# Mutation trials on an antibody Fv against a bacterial deaminase

Target, 2-iminobutanoate/2-iminopropanoate deaminase from Alphaproteobacteria: MKRISTGSPFEKSLGYSRAIAKGGWCFVSGVTGYDYNTMEMPEGIADQARNCFATIRAVLSEAGFALEDVVRVQYTVVDGVLVQELAPALGEAFGDIRPAATMVIAGLIRPEMLVEIEVTAFKG

Starting Fv: VH: QVQLVQSGAEVKKPGASVKVSCKASGYTFTNAVIHWVRQAPGQGLEWVGWIALKNGFAFYAQKFRGRVTMTRDTSISTAYMELSRLRSDDTAVYYCARENPVKRRGGAAFDPWGRGTLVTVSS VL: QAVLTQPPSVSGAPGQRVTISCTGSSSNFVKIKHVHWYQQLPGTAPKLLIYERNKRPSGVPDRFSGSKSGTSASLAITGLQAEDEADYYCQSFYGNPLLPVFGGGTQLTVL

Computed backbone of the complex, before any changes:
Amino acid sequence: MKRISTGSPFEKSLGYSRAIAKGGWCFVSGVTGYDYNTMEMPEGIADQARNCFATIRAVLSEAGFALEDVVRVQYTVVDGVLVQELAPALGEAFGDIRPAATMVIAGLIRPEMLVEIEVTAFKG
Amino acid sequence: QVQLVQSGAEVKKPGASVKVSCKASGYTFTNAVIHWVRQAPGQGLEWVGWIALKNGFAFYAQKFRGRVTMTRDTSISTAYMELSRLRSDDTAVYYCARENPVKRRGGAAFDPWGRGTLVTVSS
Amino acid sequence: QAVLTQPPSVSGAPGQRVTISCTGSSSNFVKIKHVHWYQQLPGTAPKLLIYERNKRPSGVPDRFSGSKSGTSASLAITGLQAEDEADYYCQSFYGNPLLPVFGGGTQLTVL
């Protein structure tokens, strides 16, 4: 089992890892739209999602996986009116991969967060 | 134009609890985060925790986890910090301060600050 | 783990320029981009002085300025005045999601 960490105090405090790879699976905890180089959150949900996917790609690569290995995705979106704006970013990432998906409308822990994306990858 | 009005000074004995309030005037709460920051006499600023006002999610500094609870009542535009099992080294001025992260794309400065609530813990 | 280091004190004569440094640890240097500065006059609450490394809120004189280079930020005060005698704190964020961190504070004495 390989545990991937960013060193965030939230990981220890809330008891989670950035990702876990085990037995051909990689489980990536939900990511929000911060640009991890600047720690800025884009104003729009589509750019937040693009940042989520950039982070997910980096985490999967560290674990020996690629976005093409993703078989399951969950999206948490703070308001249903934002889904049309979000959709192009989802198509850019997953239009050819088409993992099994869930989307929910629910609150996120900080007000600047509009979307959170969680993926599960498998190589088998 | 936004002000944060805090409750008055408190004197407590060791082992007691204190609950400090922070009322926003002239502005609705919904997209702000309230931070609580304390300052012991002659010391620097120490972050205690924050609460996201829209959903009530709070996150606390490790030092205070298990002893602090942050809540809010959006109907009266008021945030609260309760600190339990008080010790003499909890004597400090406790400030509330607003972060408005939606406008500033996260990581916004604290503005405004409340004037502080002195909590004195003495035997 | 995140630390912002400030000198404990600085001093200057009226009319002079002083600078106050704020340095992030090497493990956090990337995350210091959101640097804010607060002035705390004796017996008062902190007041926002500089936000987002170099921006001034309305009502702050232009003799206060901020800058950042690498993992270090600087507050500069030109034309030093007696009323500038205060404690100054830098503050930033680290982690994902963001957590605030304060510098230890700098006591400015006007000679």
């Amino acid at each position: 089992m390989k545990r991937i960490s960013t060193g965030s105090p939230f990981e220890k405090s809330l008891g989670y890892s950035r990702a876990i790879a085990k037995g051909g699976w990689c489980f990536v905890s939900g990511v929000t739209g911060y640009d991890y180089n600047t720690m800025e959150m884009p104003e729009g949900i589509a750019d937040q999602a693009r940042n989520c996917f950039a982070t997910i790609r980096a985490v999967l690569s560290e674990a020996g996986f690629a976005l093409e290995d993703v078989v399951r995705v969950q999206y948490t979106v703070v308001d249903g009116v934002l889904v049309q704006e979000l959709a192009p970013a989802l198509g850019e990432a997953f239009g050819d991969i088409r993992p099994a998906a869930t989307m929910v409308i629910a609150g996120l822990i900080r007000p600047e967060m509009l979307v959170e994306i969680e993926v599960t990858a498998f190589k088998g | 134009q936004v002000q944060l009005v805090q409750s008055g000074a408190e004197v407590k004995k060791p082992g007691a609890s204190v609950k400090v309030s922070c009322k926003a005037s002239g502005y609705t709460f919904t997209n702000a985060v309230i931070h609580w920051v304390r300052q012991a006499p002659g010391q620097g600023l120490e972050w205690v925790g924050w609460i996201a006002l829209k959903n009530g999610f709070a996150f606390y500094a490790q030092k205070f986890r298990g002893r602090v609870t942050m809540t809010r009542d959006t109907s009266i535009s008021t945030a609260y910090m309760e600190l339990s099992r008080l010790r003499s080294d909890d004597t400090a001025v406790y400030y509330c301060a607003r972060e408005n992260p939606v406008k500033r794309r996260g990581g916004a400065a604290f503005d405004p600050w409340g004037r502080g609530t002195l909590v004195t813990v003495s035997s | 783990q995140a630390v912002l280091t400030q000198p404990p004190s600085v001093s200057g004569a009226p009319g002079q320029r002083v600078t106050i440094s704020c340095t992030g640890s090497s493990s956090n240097f990337v995350k210091i981009k959101h640097v804010h500065w607060y002035q705390q006059l004796p017996g008062t609450a902190p007041k926002l002085l500089i936000y987002e490394r170099n921006k001034r809120p309305s009502g702050v004189p232009d003799r206060f300025s901020g800058s950042k280079s690498g993992t270090s930020a600087s507050l500069a005060i030109t034309g030093l005045q007696a009323e500038d005698e205060a404690d100054y704190y830098c503050q930033s964020f680290y982690g994902n999601p963001l957590l605030p961190v304060f510098g230890g504070g700098t006591q400015l004495t006007v000679l």

The site consisted mostly of loops. It took in target S8 and the helical P9, F10 and S13, a stretch around Y34 to M41, and another from L108 to M113. Antibody residues are marked heavy or light, and numbering runs sequentially along each chain, without an antibody numbering scheme. All structures and binding effects were computed, not measured.

## Trial 1: heavy N31W and light Y94M

Tried heavy N31W with light Y94M; binding to the target held about steady, per model. Heavy position 31, in CDR-H1, only grazed target P111 with either side chain. In CDR-L3, light Y94 had rested on target P9, whereas methionine found no lasting partner.

Elsewhere, heavy R65 gained a hydrogen bond to the target S13 backbone, while heavy P101 and V102 lost their contacts around target P111. Gains and losses may have cancelled. Neither mutation was kept.

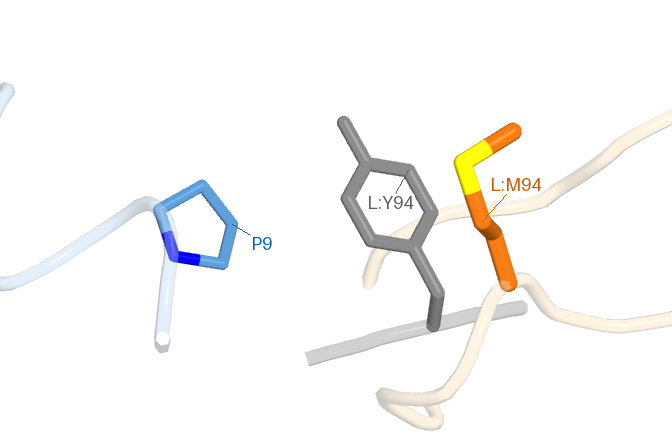
Light Y94M beside target P9, with the old side chain in gray, the new one in orange and the target in blue. In every panel, a dashed line is a polar contact in that particular model; the text counts only contacts that most of the models share.

## Trial 2: light N96D

I called light N96D a predicted winner for binding the target. In CDR-L3, the asparagine had hydrogen-bonded through its backbone to target S8. Aspartate preserved that bond, added a salt bridge with target R18, and both hydrogen-bonded to and packed against target Y36. A negative charge of almost unchanged shape probably suited the neighboring arginine. This became the best design so far.

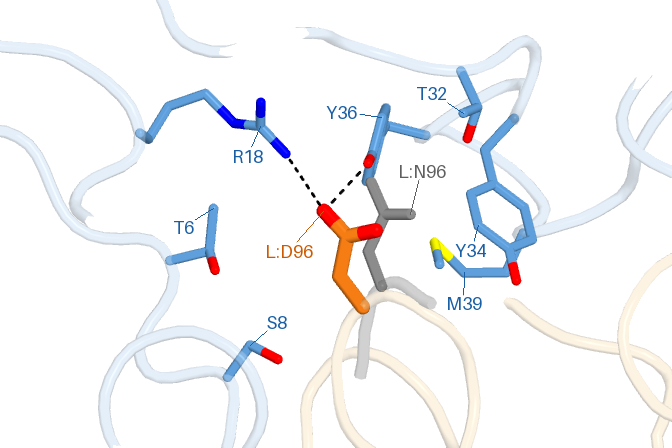
Light N96D among target S8, R18, Y34 and Y36.

## Trial 3: heavy A52N

Annotation for the binder: heavy A52N made it bind the target better in the prediction. The CDR-H2 alanine had scarcely reached target I109, but asparagine hydrogen-bonded to that residue's backbone. The gain likely came from offering a polar partner to the main chain, which can be available even at a hydrophobic residue. Heavy A52N joined light N96D in the best design so far.

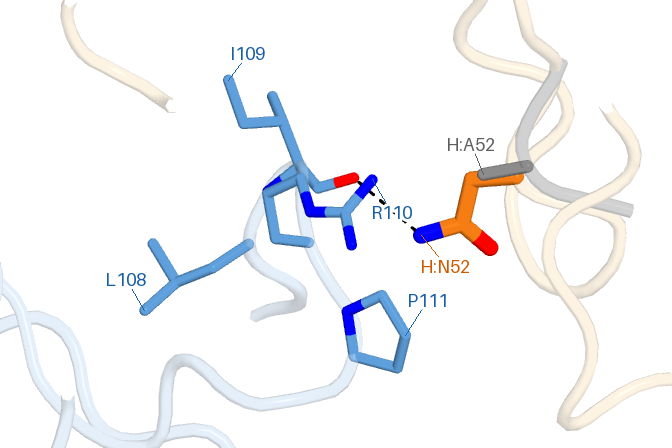
Heavy A52N beside target L108, I109, R110 and P111.

## Trial 4: heavy N31S and light F93V

Tried heavy N31S with light F93V; modelled binding dropped. Heavy position 31 had no stable target contact before or after. In CDR-L3, light V93 met target M39, where phenylalanine had made no lasting contact. However, heavy W50 lost target F10 and heavy F59 lost target S13. The pair may have shifted the fit, though neither mutation could be blamed separately. Both were discarded.

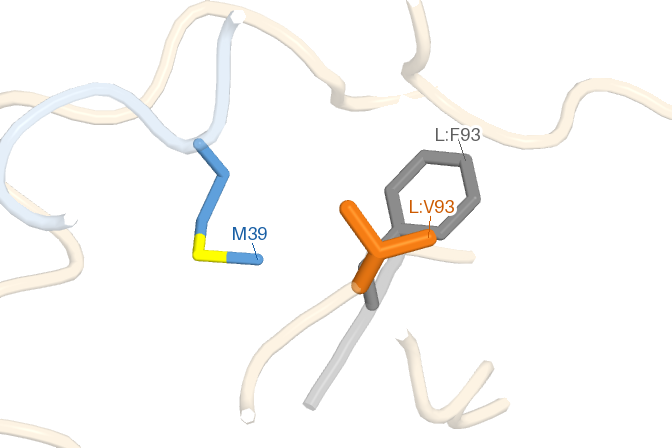
Light F93V near target M39.

## Trial 5: light I32Q

I marked light I32Q as a loser for predicted binding. The CDR-L1 isoleucine had packed against target M39, while glutamine only brushed T38 and M39. A polar amide was probably a poorer match for methionine's hydrophobic side chain. Heavy-chain aromatic contacts with target P9 and F10 also fell away. Light I32 stayed.

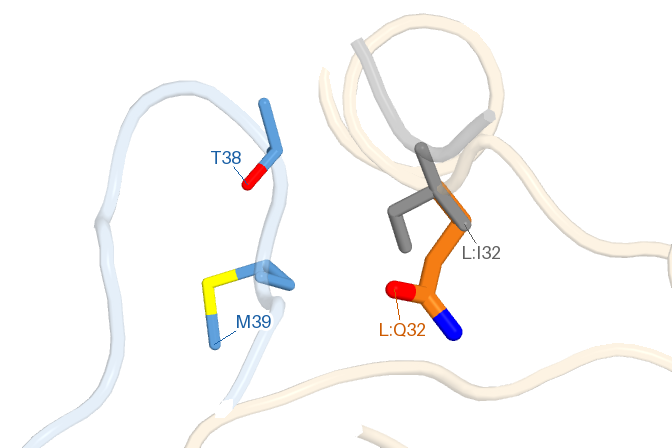
Light I32Q beside target T38 and M39.

## Trial 6: heavy G106K

Annotation for the binder: heavy G106K left its computed binding about the same. The CDR-H3 glycine had lain at the edge of contact with target M39 and E40. Lysine leaned against E40 but formed no salt bridge, so bringing opposite charges together was apparently not enough here. The best design so far was unchanged.

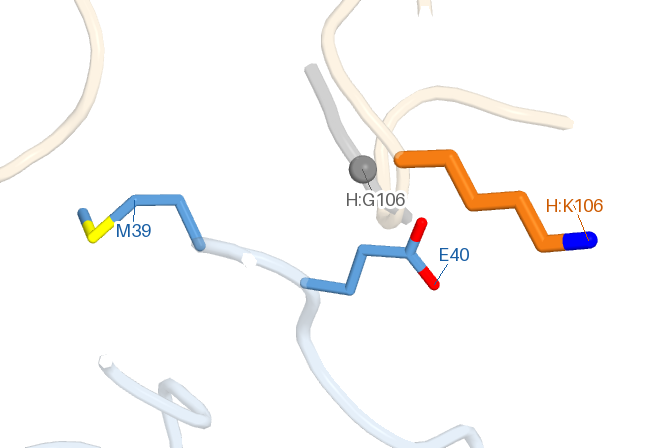
Heavy G106K near target M39 and E40.

## Trial 7: heavy E99W

Tried heavy E99W; binding to the target dropped sharply, per model. The CDR-H3 glutamate had formed a salt bridge with target R110, despite lying near the negative target E112. Tryptophan removed that like-charge pairing and packed against R110, but gave up the bridge. The charge pair was probably worth much more than the new packing, and the bulky ring may also have disturbed its neighbors. Heavy E99 was retained.

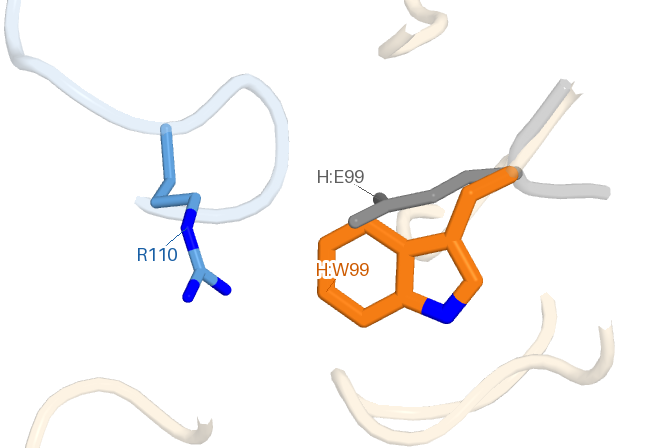
Heavy E99W beside target R110.

## Trial 8: heavy F59N

I called heavy F59N a predicted loser by a wide margin. In CDR-H2, the phenylalanine had spanned target P9, F10 and S13. Asparagine reached only F10, and heavy W50 lost its own contact with that residue. This helical patch appeared to need a broad nonpolar surface that a small amide could not supply. The mutation was dropped.

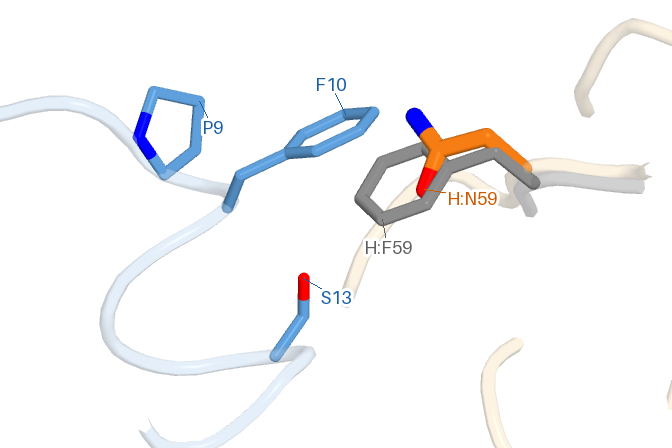
Heavy F59N with target P9, F10 and S13.

## Trial 9: heavy R105G and light H34L

Annotation for the binder: heavy R105G with light H34L weakened its predicted binding. In CDR-H3, glycine preserved the arginine's backbone-to-backbone hydrogen bond with target M41. In CDR-L1, leucine lost the histidine's faint contact with target E40.

Heavy R104 gained a salt bridge with target E40, but aromatic packing on target P9 and F10 thinned. Glycine may have loosened the loop, although the two mutations were not tested apart. Neither was carried forward.

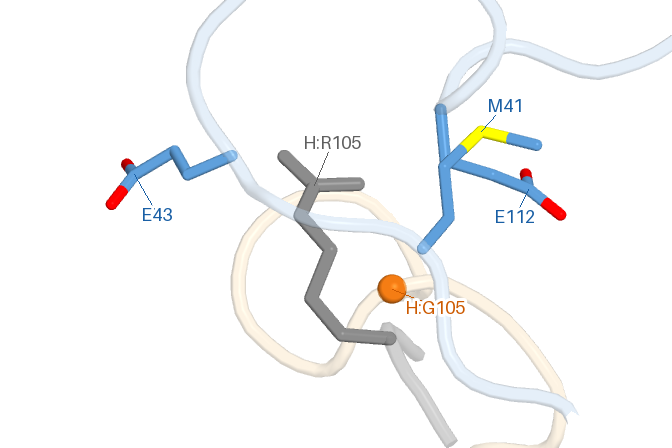
Heavy R105G near target M41, E43 and E112.

## Trial 10: light L98Y

Tried light L98Y; computed binding fell. The CDR-L3 leucine had sat against target Y34 and M39, with a hydrogen bond from its backbone to Y34. Tyrosine still touched Y34 and reached target R110, but lost both M39 and the hydrogen bond. The larger ring plausibly pushed the backbone out of position. Light L98 remained.

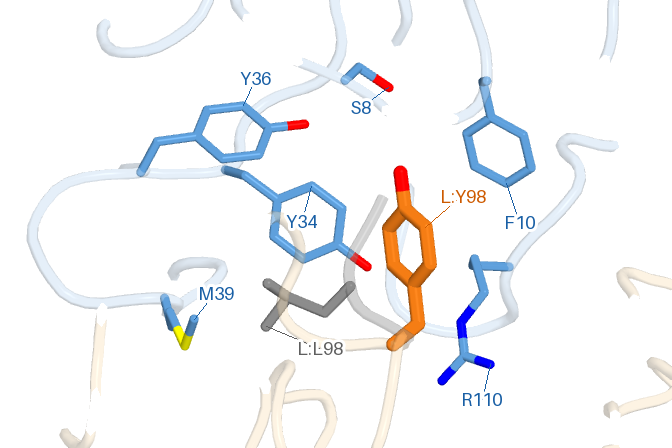
Light L98Y among target Y34, M39 and R110.

## Trial 11: light D96W

I put light D96W down as a loser for modelled binding. Tryptophan kept the backbone bond to target S8 and lay against target Y36 and M39. It gave up the salt bridge with target R18 and the hydrogen bond to Y36. Together with trial 2, this suggested that aspartate's polar interactions mattered more here than extra surface. Light D96 stayed.

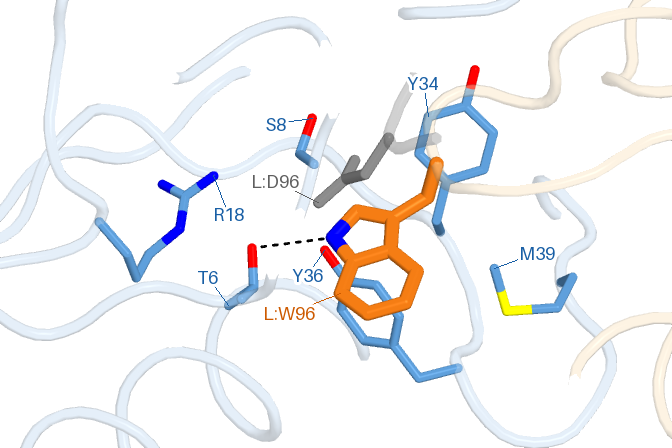
Light D96W among target S8, R18, Y36 and M39.

## Trial 12: heavy K103S and heavy G106K

Annotation for the binder: heavy K103S with heavy G106K made it bind the target better, per model. Within CDR-H3, position 103 had no stable target contact as either residue, and K106 again rested on target E40. Heavy R105 gained a further hydrogen bond to the target M41 backbone.

Since heavy G106K alone had been neutral, the serine seemed to contribute, by itself or in combination. It may have altered the loop's shape or eased crowding of positive charges, but direct contacts did not explain its role. Both mutations entered the best design so far.

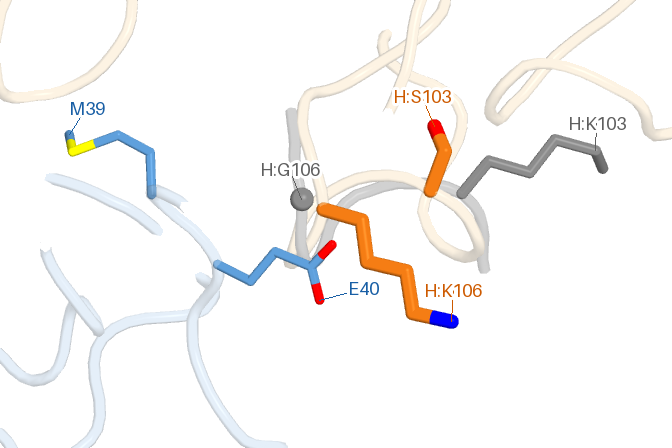
Heavy G106K and heavy K103S, shown with target M39 and E40.

## Trial 13: heavy R105I and light I32V

Tried heavy R105I with light I32V; predicted binding fell steeply. Heavy I105 kept the backbone-to-backbone bond with target M41 and packing on M41 and E43. It lost the arginine's additional hydrogen bond to M41 and its contacts with target P42 and E112. Light V32 still touched target M39, as isoleucine had.

The salt bridge from heavy R104 to target E112 also disappeared, as did the bond from light K31 to the target Y36 backbone. The contacts hinted at a role for arginine's reach, but neither mutation was isolated. Both were rejected.

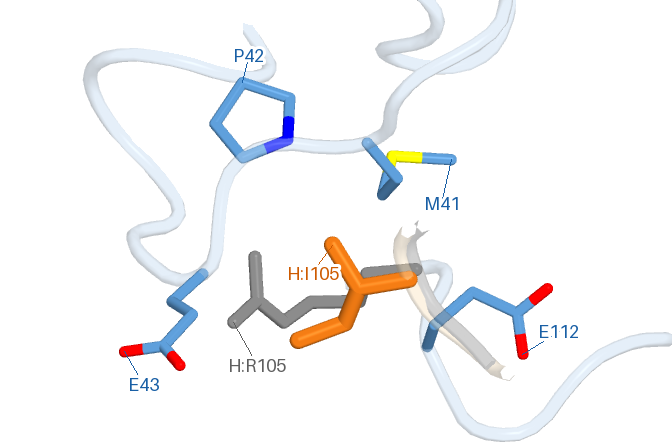
Heavy R105I with target M41, P42, E43 and E112.

## Trial 14: heavy F57L

I called heavy F57L a loser for expected binding. The CDR-H2 phenylalanine had bridged target F10 and I109, whereas leucine held only I109. Heavy N52 and N55 also lost their hydrogen bonds to the target backbone at I109 and L108. The ring may therefore have helped position its polar neighbors. Heavy F57 was kept.

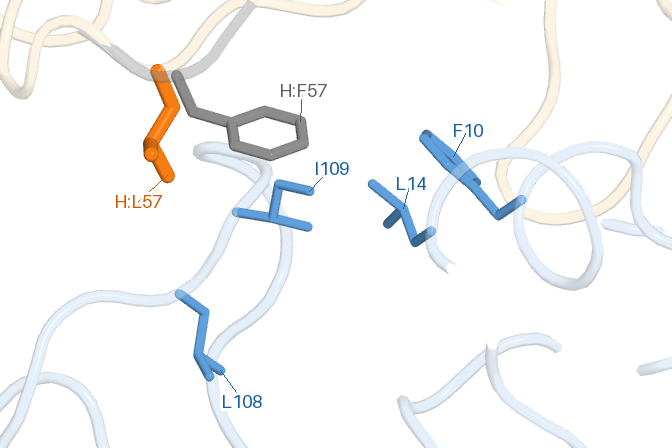
Heavy F57L among target F10, L14, L108 and I109.

## Trial 15: light P97M

Annotation for the binder: light P97M made it bind the target worse in the model. The CDR-L3 proline had nestled against target F10, Y34 and M113. Methionine traded these for target I109, and heavy W50 and F57 both lost target F10. Proline's compact, rigid ring probably fitted this junction better than a flexible chain. The mutation was not kept.

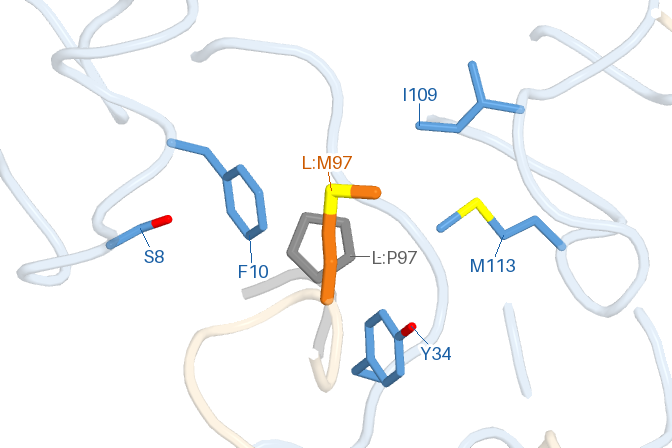
Light P97M among target F10, Y34, I109 and M113.

## The final design

The best design overall came from trial 12: VH: QVQLVQSGAEVKKPGASVKVSCKASGYTFTNAVIHWVRQAPGQGLEWVGWINLKNGFAFYAQKFRGRVTMTRDTSISTAYMELSRLRSDDTAVYYCARENPVSRRKGAAFDPWGRGTLVTVSS VL: QAVLTQPPSVSGAPGQRVTISCTGSSSNFVKIKHVHWYQQLPGTAPKLLIYERNKRPSGVPDRFSGSKSGTSASLAITGLQAEDEADYYCQSFYGDPLLPVFGGGTQLTVL

It carried light N96D and heavy A52N, K103S and G106K. It was predicted to bind far better than the starting Fv, and its interface was modelled with confidence.

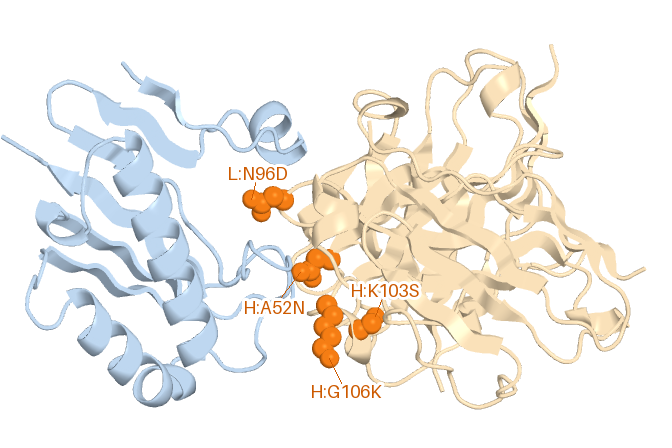
The whole final complex, with the target in pale blue, the binder in pale orange and side chains that differ from the start as orange spheres.

## What this target wants from a binder

The predictions favored nonpolar cover around target P9, F10 and I109, supplied by aromatic rings at heavy 50, 57 and 59 and proline at light 97. Beside target M39, they favored aliphatic side chains, namely light I32 and L98.

They also favored acidic partners for the target's arginines: light D96 for R18 and heavy E99 for R110. The target's loop backbone was best met by hydrogen-bonding side chains, with heavy N52 and N55 at target I109 and L108, and heavy R105 at target M41. Lysine at heavy 106 was favored only alongside serine at heavy 103.

The predictions argued against trading either acidic residue for tryptophan, shrinking the rings at heavy 57 or 59, making light 32 polar, or enlarging light 97 or 98. Replacing heavy R105 also looked unfavorable, though that evidence came only from paired mutations.